# Nanobody against a bacterial Nudix hydrolase domain: interface notes

## The covered surface

The binder covers a mostly nonpolar, largely helical surface near the C-terminal end of its target, a Nudix hydrolase domain-containing protein from Bacteria. The binder is a nanobody (VHH). Both chains are numbered sequentially as shown, not by an antibody scheme.

Target sequence: MRDELIQIVDENNREIGTAPRRRMRAEVLIHRACYILVSNSAGELLLQRRTLTKDIYPGALEVAAGGVVLAGESYELSAARELAEELGICGVELRRRFDHFHDAPDNRVWGRVYTCTWDGRLILQPEEVSEAFFLPPAEALARCRCEPSTPDGRVILERLLAQPAGE

Starting binder sequence: QVQLQESGGGLVQAGGSLRLSCVASGRISRISLLVWFRQAPGKERKFVAAILRGSTAYAESVKGRFTISRDNAKNTVHLQMNSLKPEDTAVYYCHSFDLETKEEYWGKGTQVTVSS

Co-folded model of the target and the binder:
Amino acid sequence: MRDELIQIVDENNREIGTAPRRRMRAEVLIHRACYILVSNSAGELLLQRRTLTKDIYPGALEVAAGGVVLAGESYELSAARELAEELGICGVELRRRFDHFHDAPDNRVWGRVYTCTWDGRLILQPEEVSEAFFLPPAEALARCRCEPSTPDGRVILERLLAQPAGE
Amino acid sequence: QVQLQESGGGLVQAGGSLRLSCVASGRISRISLLVWFRQAPGKERKFVAAILRGSTAYAESVKGRFTISRDNAKNTVHLQMNSLKPEDTAVYYCHSFDLETKEEYWGKGTQVTVSS
């Protein structure tokens, strides 16, 4: 398996180099990740359920699509790539909402949170996503707090919904 | 510091209505998620309805029959339950979660029993 090259940054999110994914994980290097919350035009949020075959958080609810930003890849390009791969979503406008630095002993990542709107058909990646559905924001948050869900997605949703209304 | 107290439960025949109230002993932030859950005997606690600012949400089994509302002046959340069915029988719990402080509170529950 080819080891991906990851974009490495400093504590201020300035690019300082690249590293193979294994080295980034082993040395806990600061890197970048994108998070995309998808809404429909009725204002409902997309939730997806991870397959039972995932090696972390199997069967858990996940409110944000996304992943690690590769070397030479912008946040926006990474977000578009992840949306297409996971959900079959293409050609959407990504609205940047905020950056979030997660600084833990085993993971240090500058996250960038996007929102987008999608009313079309979803094409789920069957090895990763078992179901997807749109829910009102209050329900999405309530379910993520009372059912198993990804902890980073839950924190990002809470932060997004705590902000003043964006309309 | 905040205590939640549910009231308005009781015994009702199928097709009837009840209005549950949840009163907070202190001020609940405008950016709090307020939720009604219910738990039937021997079952897991399940989501019923939620309200966050202008967003409301309902479990599919109660859509069109139940309405959640909030009275900020009285620090109160209501659940209007119409067209009640025996499967609605449960202890109903009020829950609040402040999105800024991460503080959360639970009420002790109120019994709703729907007879056929």

The poses and the rankings alike are a structure prediction model's view of the interface; nothing here is measured in a laboratory.

On the target, Ala138, Leu141, Ala142, Leu161 and Ala162 form the greasy part of the site, Pro136 and Pro137 lie at one end of the helical stretch, and Arg145 and Glu158 supply charge. In the starting pose, the binder's Leu33 (CDR1), Leu52 (CDR2) and Leu99 (CDR3) cover nonpolar residues. Arg53 and Ser55 in CDR2 hydrogen-bond to the target's backbone. In CDR3, Phe97 lies against Arg145 and Glu158, Lys102 pairs with Glu158, and Glu104 pairs with Arg145.

Each variant below is compared with the working design, meaning the best design so far. Its substitutions are kept only if it ranks better.

## CDR1 and the Arg145/Glu158 pair

The first variant is I31V/F97Y. Against the target, it is predicted to be an improvement on the working design, and it takes over that role. Val31 in CDR1 now makes a clear contact with the target's Ala162, which Ile31 only grazes. Tyr97 in CDR3 keeps the contact Phe97 has with the target's Arg145 and Glu158 and adds a hydrogen bond to Glu158, probably because tyrosine brings a polar hydroxyl to a charged neighbor. The binder's His95 also gains a hydrogen bond to Arg145, while Arg53 loses one to the backbone of Leu161. The two substitutions arrive together, so neither can claim the gain.

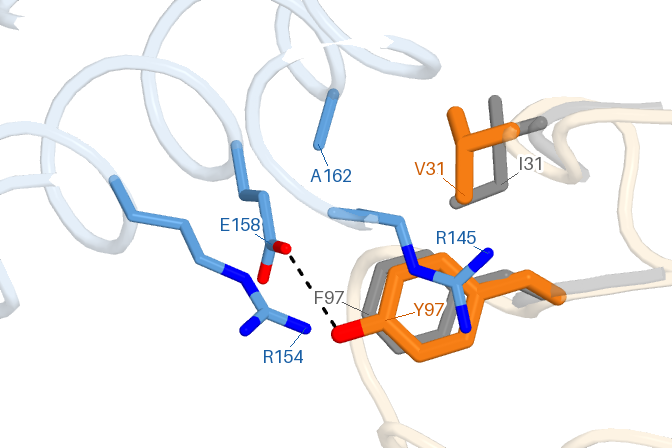
Close-up of I31V and F97Y with the target's Arg145, Arg154, Glu158 and Ala162; the old side chains are gray, the new ones orange and the target residues blue. The close-ups each come from a single predicted structure, whose polar contacts are dashed; the text goes by what most predictions agree on, which may be fewer bonds.

The next variant is G54R/Y97F. Its predicted binding is about the same as that of the working design, which stays as it is. Arg54 in CDR2 finds no steady partner on the target, just like Gly54 before it. Phe97 gives up the hydrogen bond to the target's Glu158 but still lies against Glu158 and Arg145. The aromatic ring may therefore matter more here than the hydroxyl, although a small effect from Arg54 could be hiding a cost.

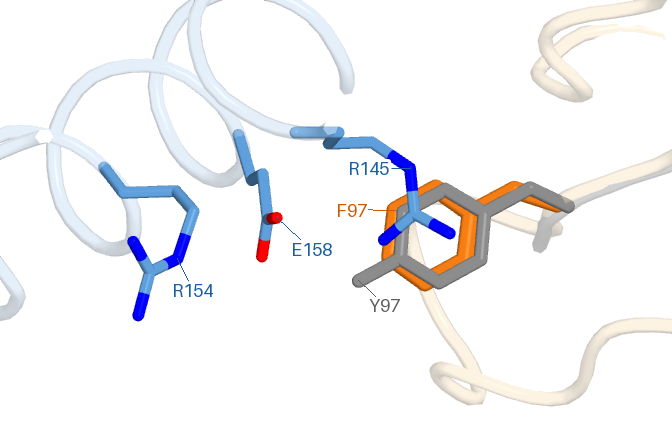
Close-up of Y97F with the target's Arg145, Arg154 and Glu158.

## CDR2 along Pro137, Ala138 and Leu161

Following R53L/S55V, the complex with the target is predicted to be far less stable, and the working design is kept. Before the change, Arg53 hydrogen-bonds to the backbone of the target's Ala162 and Gln163, and Ser55 touches Pro137 and hydrogen-bonds to the backbone of Ala138. Neither leucine nor valine has a side chain that can hydrogen-bond, which may be the cost. The model settles on no reliable pose for the variant, so its new contacts cannot be read, and the two substitutions cannot be separated.

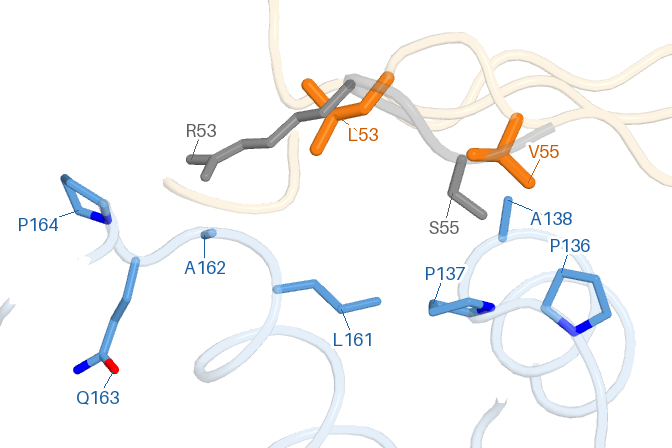
Close-up of R53L and S55V with the target's Pro136, Pro137, Ala138, Leu161, Ala162, Gln163 and Pro164.

The L52F variant, a single substitution, is predicted to be an improvement on the working design and replaces it. Leu52 in CDR2 touches the target's Ala138 and Leu161; Phe52 keeps both and adds Leu141. The larger nonpolar side chain probably covers more of this greasy surface. Around it, Ser55 gains contact with Ala138, and Arg53 exchanges a hydrogen bond to the backbone of Ala162 for one to that of Leu161. The binder's Leu33 loses its contacts with Ala138 and Ala142, evidently an affordable loss.

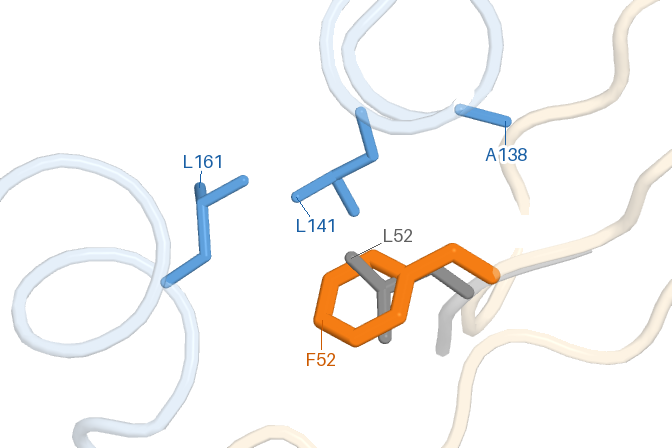
Close-up of L52F with the target's Ala138, Leu141 and Leu161.

## The charged pair and the end of CDR2

For Y97E/K102D, predicted binding is much weaker than for the working design, which remains in place. Tyr97 touches the target's Arg145 and Glu158 and hydrogen-bonds to Glu158, and Lys102 forms a salt bridge with Glu158. In the variant, Glu97 does form a salt bridge with Arg145, but Glu97 and Asp102 both bring negative charge close to the negative Glu158. That repulsion is the likeliest reason for the drop. The binder's Leu99 also loses its contact with Leu161.

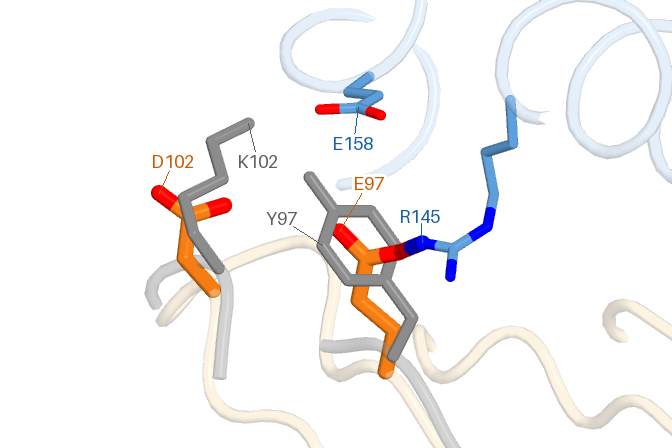
Close-up of Y97E and K102D with the target's Arg145 and Glu158.

Following S55L/A57H, the complex is predicted to be far less stable, and neither substitution is adopted. In the working design, Ser55 touches the target's Pro137 and Ala138 and hydrogen-bonds to the backbone of Ala138, while Ala57 lies against Ala138 and Glu139. Leucine cannot make the serine's hydrogen bond, which may explain part of the loss. The share due to His57 is unknown, since the predicted pose is too uncertain to show where either new side chain goes.

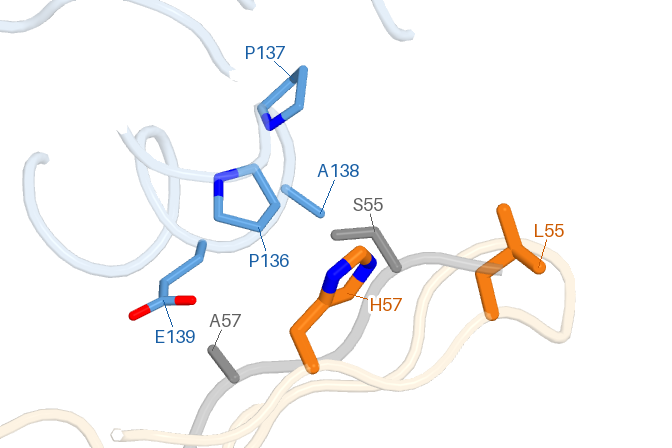
Close-up of S55L and A57H with the target's Pro136, Pro137, Ala138 and Glu139.

The R53Y/S55F variant is predicted to be a large regression from the working design, which carries on unchanged. Arg53 hydrogen-bonds to the backbone of the target's Leu161 and Gln163, and Ser55 does the same with Ala138. Phenylalanine has no polar group with which to replace the serine's bond, a plausible source of trouble. Tyrosine could in principle hydrogen-bond from position 53, but without a dependable pose there is no telling whether it does.

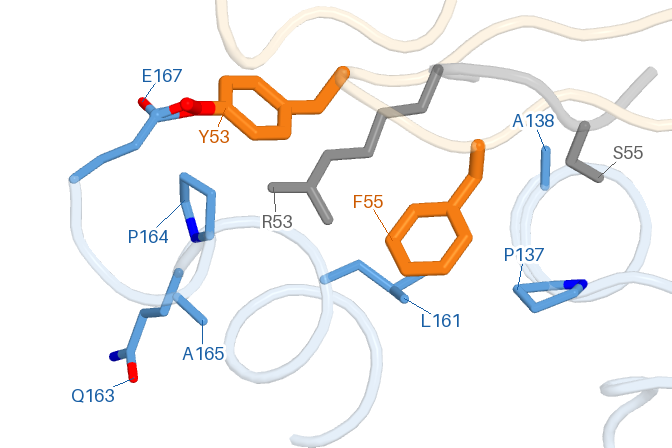
Close-up of R53Y and S55F with the target's Pro137, Ala138, Leu161, Gln163, Pro164, Ala165 and Glu167.

## Leu99 and its CDR3 neighbors

For L99V/E104K, the binding call is a prediction of much weaker binding than the working design, which is retained. Leu99 covers the target's Leu141, Glu158 and Leu161, and Glu104 forms a salt bridge with Arg145. Lysine at 104 would place a positive charge where the partner is already positive, so repulsion is a reasonable suspicion. The shorter Val99 may add to the damage, but the variant has no trustworthy pose and the pair is not split.

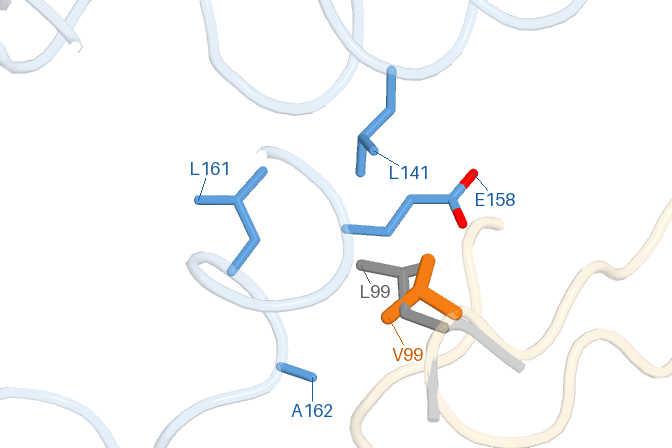
Close-up of L99V with the target's Leu141, Glu158, Leu161 and Ala162.

Following L33Y/L99Y, the complex is predicted to be far less stable, and the working design stands. Leu33 in CDR1 and Leu99 in CDR3 both lie against the target's Leu141, and Leu99 also touches Glu158 and Leu161. Tyrosine is bulkier and carries a hydroxyl, which probably suits this nonpolar spot less well than leucine. The model offers no firm pose for the variant, and nothing shows which tyrosine does more harm.

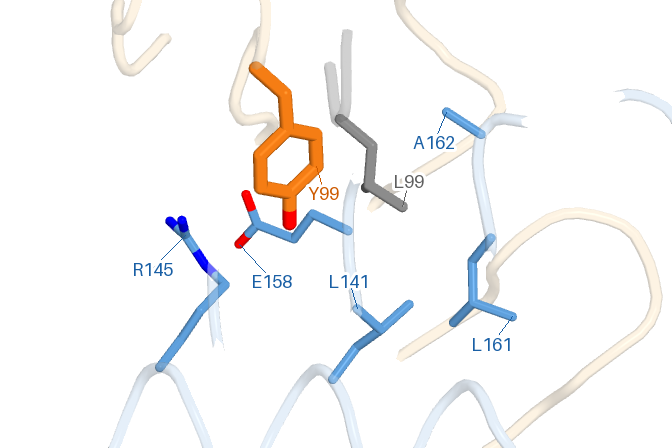
Close-up of L99Y, with the variant laid onto the earlier design's pose, and the target's Leu141, Arg145, Glu158, Leu161 and Ala162.

## CDR2 from position 51 to 55

The S55W variant changes one residue and is predicted to be a large regression from the working design, so Ser55 stays. Trp55 still touches the target's Pro137 but loses both the contact with Ala138 and the hydrogen bond to its backbone. A large ring system is probably a poor stand-in for a small polar side chain here. The binder's Leu33 gains contact with Ala138, and Arg53 gains a hydrogen bond to the backbone of Ala162, yet neither makes up for the change.

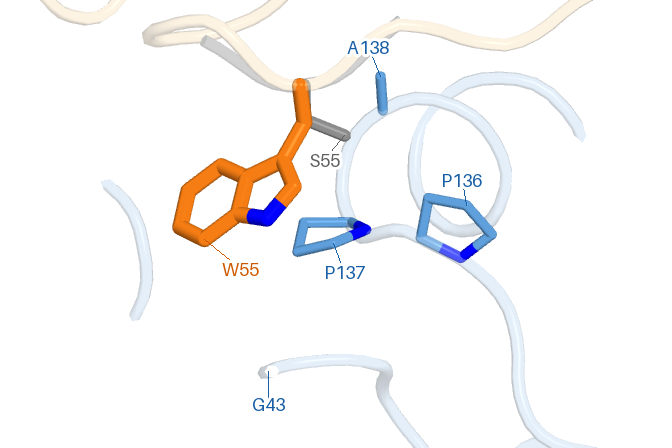
Close-up of S55W with the target's Gly43, Pro136, Pro137 and Ala138.

For I51Y, predicted binding is about the same as for the working design, which does not change. Ile51 in CDR2 makes only marginal contact with the target's Ala138, and Tyr51 does no more. With so little contact before or after, the side chain at 51 probably has little say in the interface.

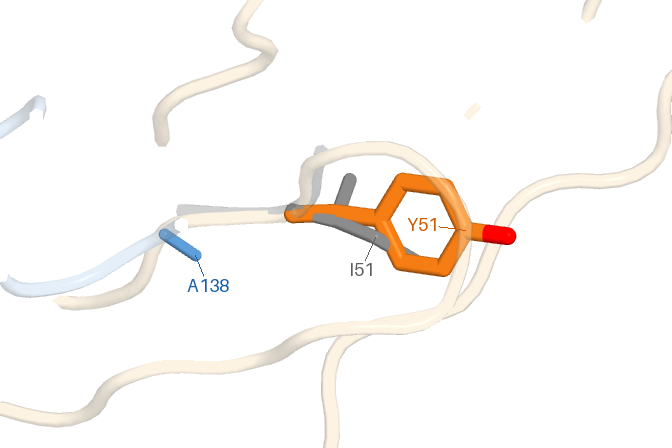
Close-up of I51Y with the target's Ala138.

Following R53I/Y97W, the complex with the target is predicted to be far less stable, and both substitutions are dropped. Ile53 has no steady contact with the target, so the hydrogen bonds from Arg53 to the backbone of Leu161 and Gln163 disappear, as expected for a side chain with no polar group. Trp97 still lies against Arg145 and Glu158 but lacks the hydrogen bond Tyr97 makes to Glu158. Leu33 gains contact with Ala138, and Leu99 loses Leu161. How much each substitution costs is not resolved.

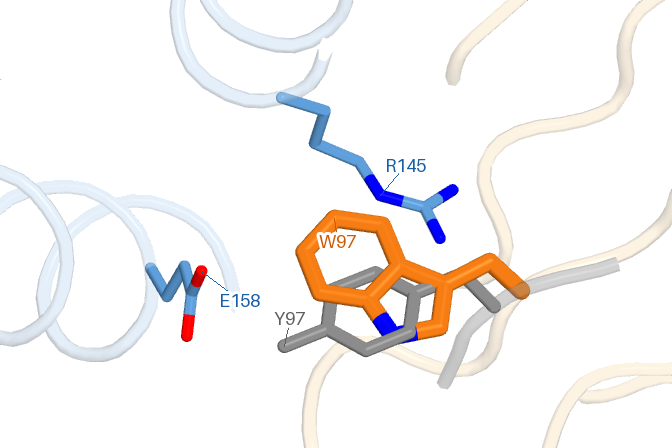
Close-up of Y97W with the target's Arg145 and Glu158.

## Position 57, position 100 and CDR1

The A57G/E100L variant is predicted to be an improvement on the working design and becomes the new one. Gly57 in CDR2 barely meets the target's Ala138 and Glu139, which Ala57 contacts properly. In CDR3, Leu100 touches Ala162 just as Glu100 does, though a nonpolar side chain is probably the better match for alanine. Elsewhere on the binder, Leu33 and Ala50 gain contact with Ala138, and Phe47 with Glu139. The gain belongs to the pair, not to either substitution alone.

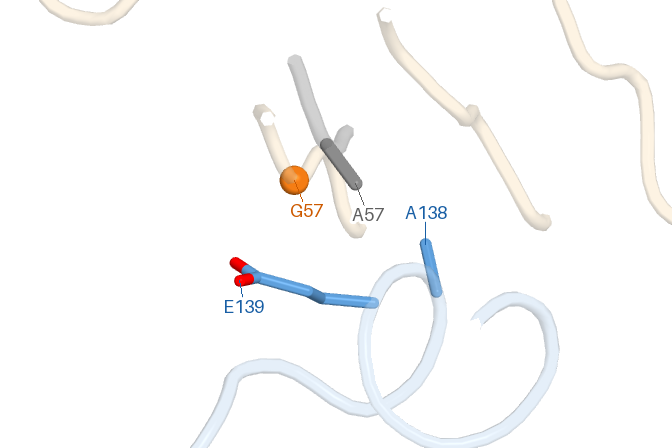
Close-up of A57G with the target's Ala138 and Glu139.

For L33V, predicted binding is about the same as for the working design, and Leu33 is kept. Leu33 touches the target's Ala138, Leu141 and Ala142, whereas Val33 holds on to Leu141 alone. The binder's Val35 picks up Ala142, and His95 loses its hydrogen bond to Arg145. Valine is smaller but still nonpolar, which may be enough at this position.

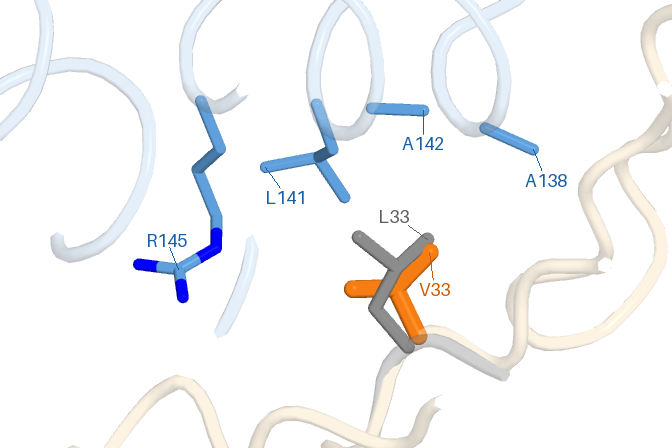
Close-up of L33V with the target's Ala138, Leu141, Ala142 and Arg145.

## CDR2 and CDR3 around Ala138 and Leu141

Following S55H/G57W, the complex is predicted to be far less stable, and the working design holds. Ser55 touches the target's Pro137 and Ala138 and hydrogen-bonds to the backbone of Ala138, with Gly57 close by. Both replacements are much larger, so crowding is a fair guess. The pose is too uncertain to confirm it or to apportion the loss.

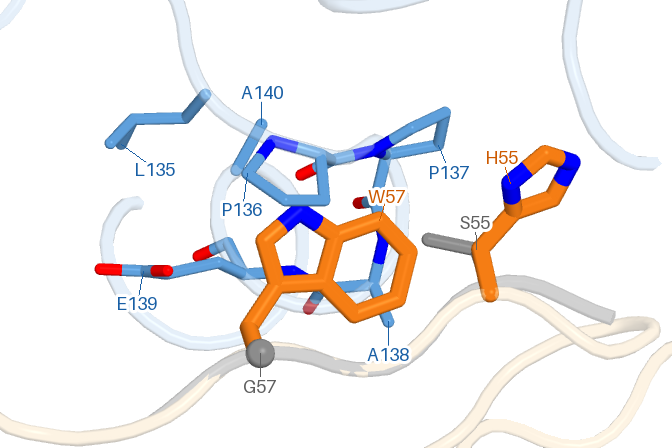
Close-up of S55H and G57W, with the variant laid onto the earlier design's pose, and the target's Leu135, Pro136, Pro137, Ala138, Glu139 and Ala140.

The G57H/L99M variant is predicted to be a large regression from the working design, and neither substitution is taken up. Gly57 sits at the edge of the target's Ala138 and Glu139, while Leu99 covers Leu141, Glu158 and Leu161. Methionine is also nonpolar, so the bulk of His57 may be the larger problem. That remains a guess, as the model gives no reliable pose and the pair is not separated.

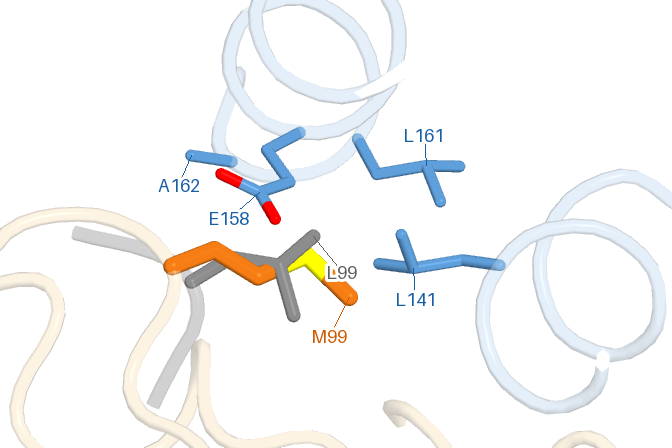
Close-up of L99M with the target's Leu141, Glu158, Leu161 and Ala162.

## The resulting design

The best design is the starting nanobody with I31V, L52F, A57G, F97Y and E100L. It is predicted to bind far better than the start, with a confident pose.

Final binder sequence: QVQLQESGGGLVQAGGSLRLSCVASGRISRVSLLVWFRQAPGKERKFVAAIFRGSTGYAESVKGRFTISRDNAKNTVHLQMNSLKPEDTAVYYCHSYDLLTKEEYWGKGTQVTVSS

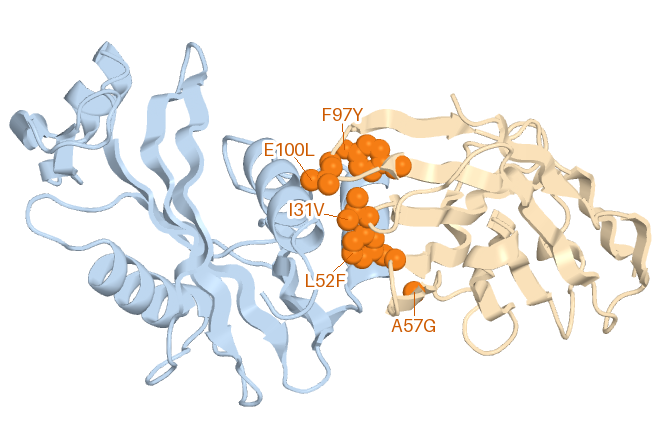
The whole final complex, with the target in pale blue, the binder in pale orange and the side chains that differ from the start as orange spheres.

## What this target wants from a binder

The predictions favor nonpolar side chains over the target's Ala138, Leu141 and Leu161. Phenylalanine at 52 has the clearest support, since it improves the design on its own. Position 33 accepts leucine or valine. Leucine at 99 is the safest choice: valine, tyrosine and methionine all appear in much weaker variants, though always beside another substitution.

Beside Pro137 and Ala138, the predictions favor a small, polar serine at 55. Tryptophan alone is costly there, and valine, leucine, phenylalanine and histidine fare badly in combination. Arginine at 53 looks valuable for its hydrogen bonds to the target's backbone, but it is never replaced alone. Glycine at 57 belongs to an improved pair, while histidine and tryptophan there occur only in much weaker ones.

Near Arg145 and Glu158, charge should be complementary. Lysine at 102 and glutamate at 104 each pair with an opposite charge, and the variants that reverse them are much weaker, again in combination. An aromatic residue suits 97, where tyrosine and phenylalanine both hold up; tryptophan's one trial is confounded by the loss of Arg53. Positions 51 and 54 appear to matter little.

The things to avoid, then, are bulk at 55, probably bulk at 57, and negative charge facing Glu158 or positive charge facing Arg145.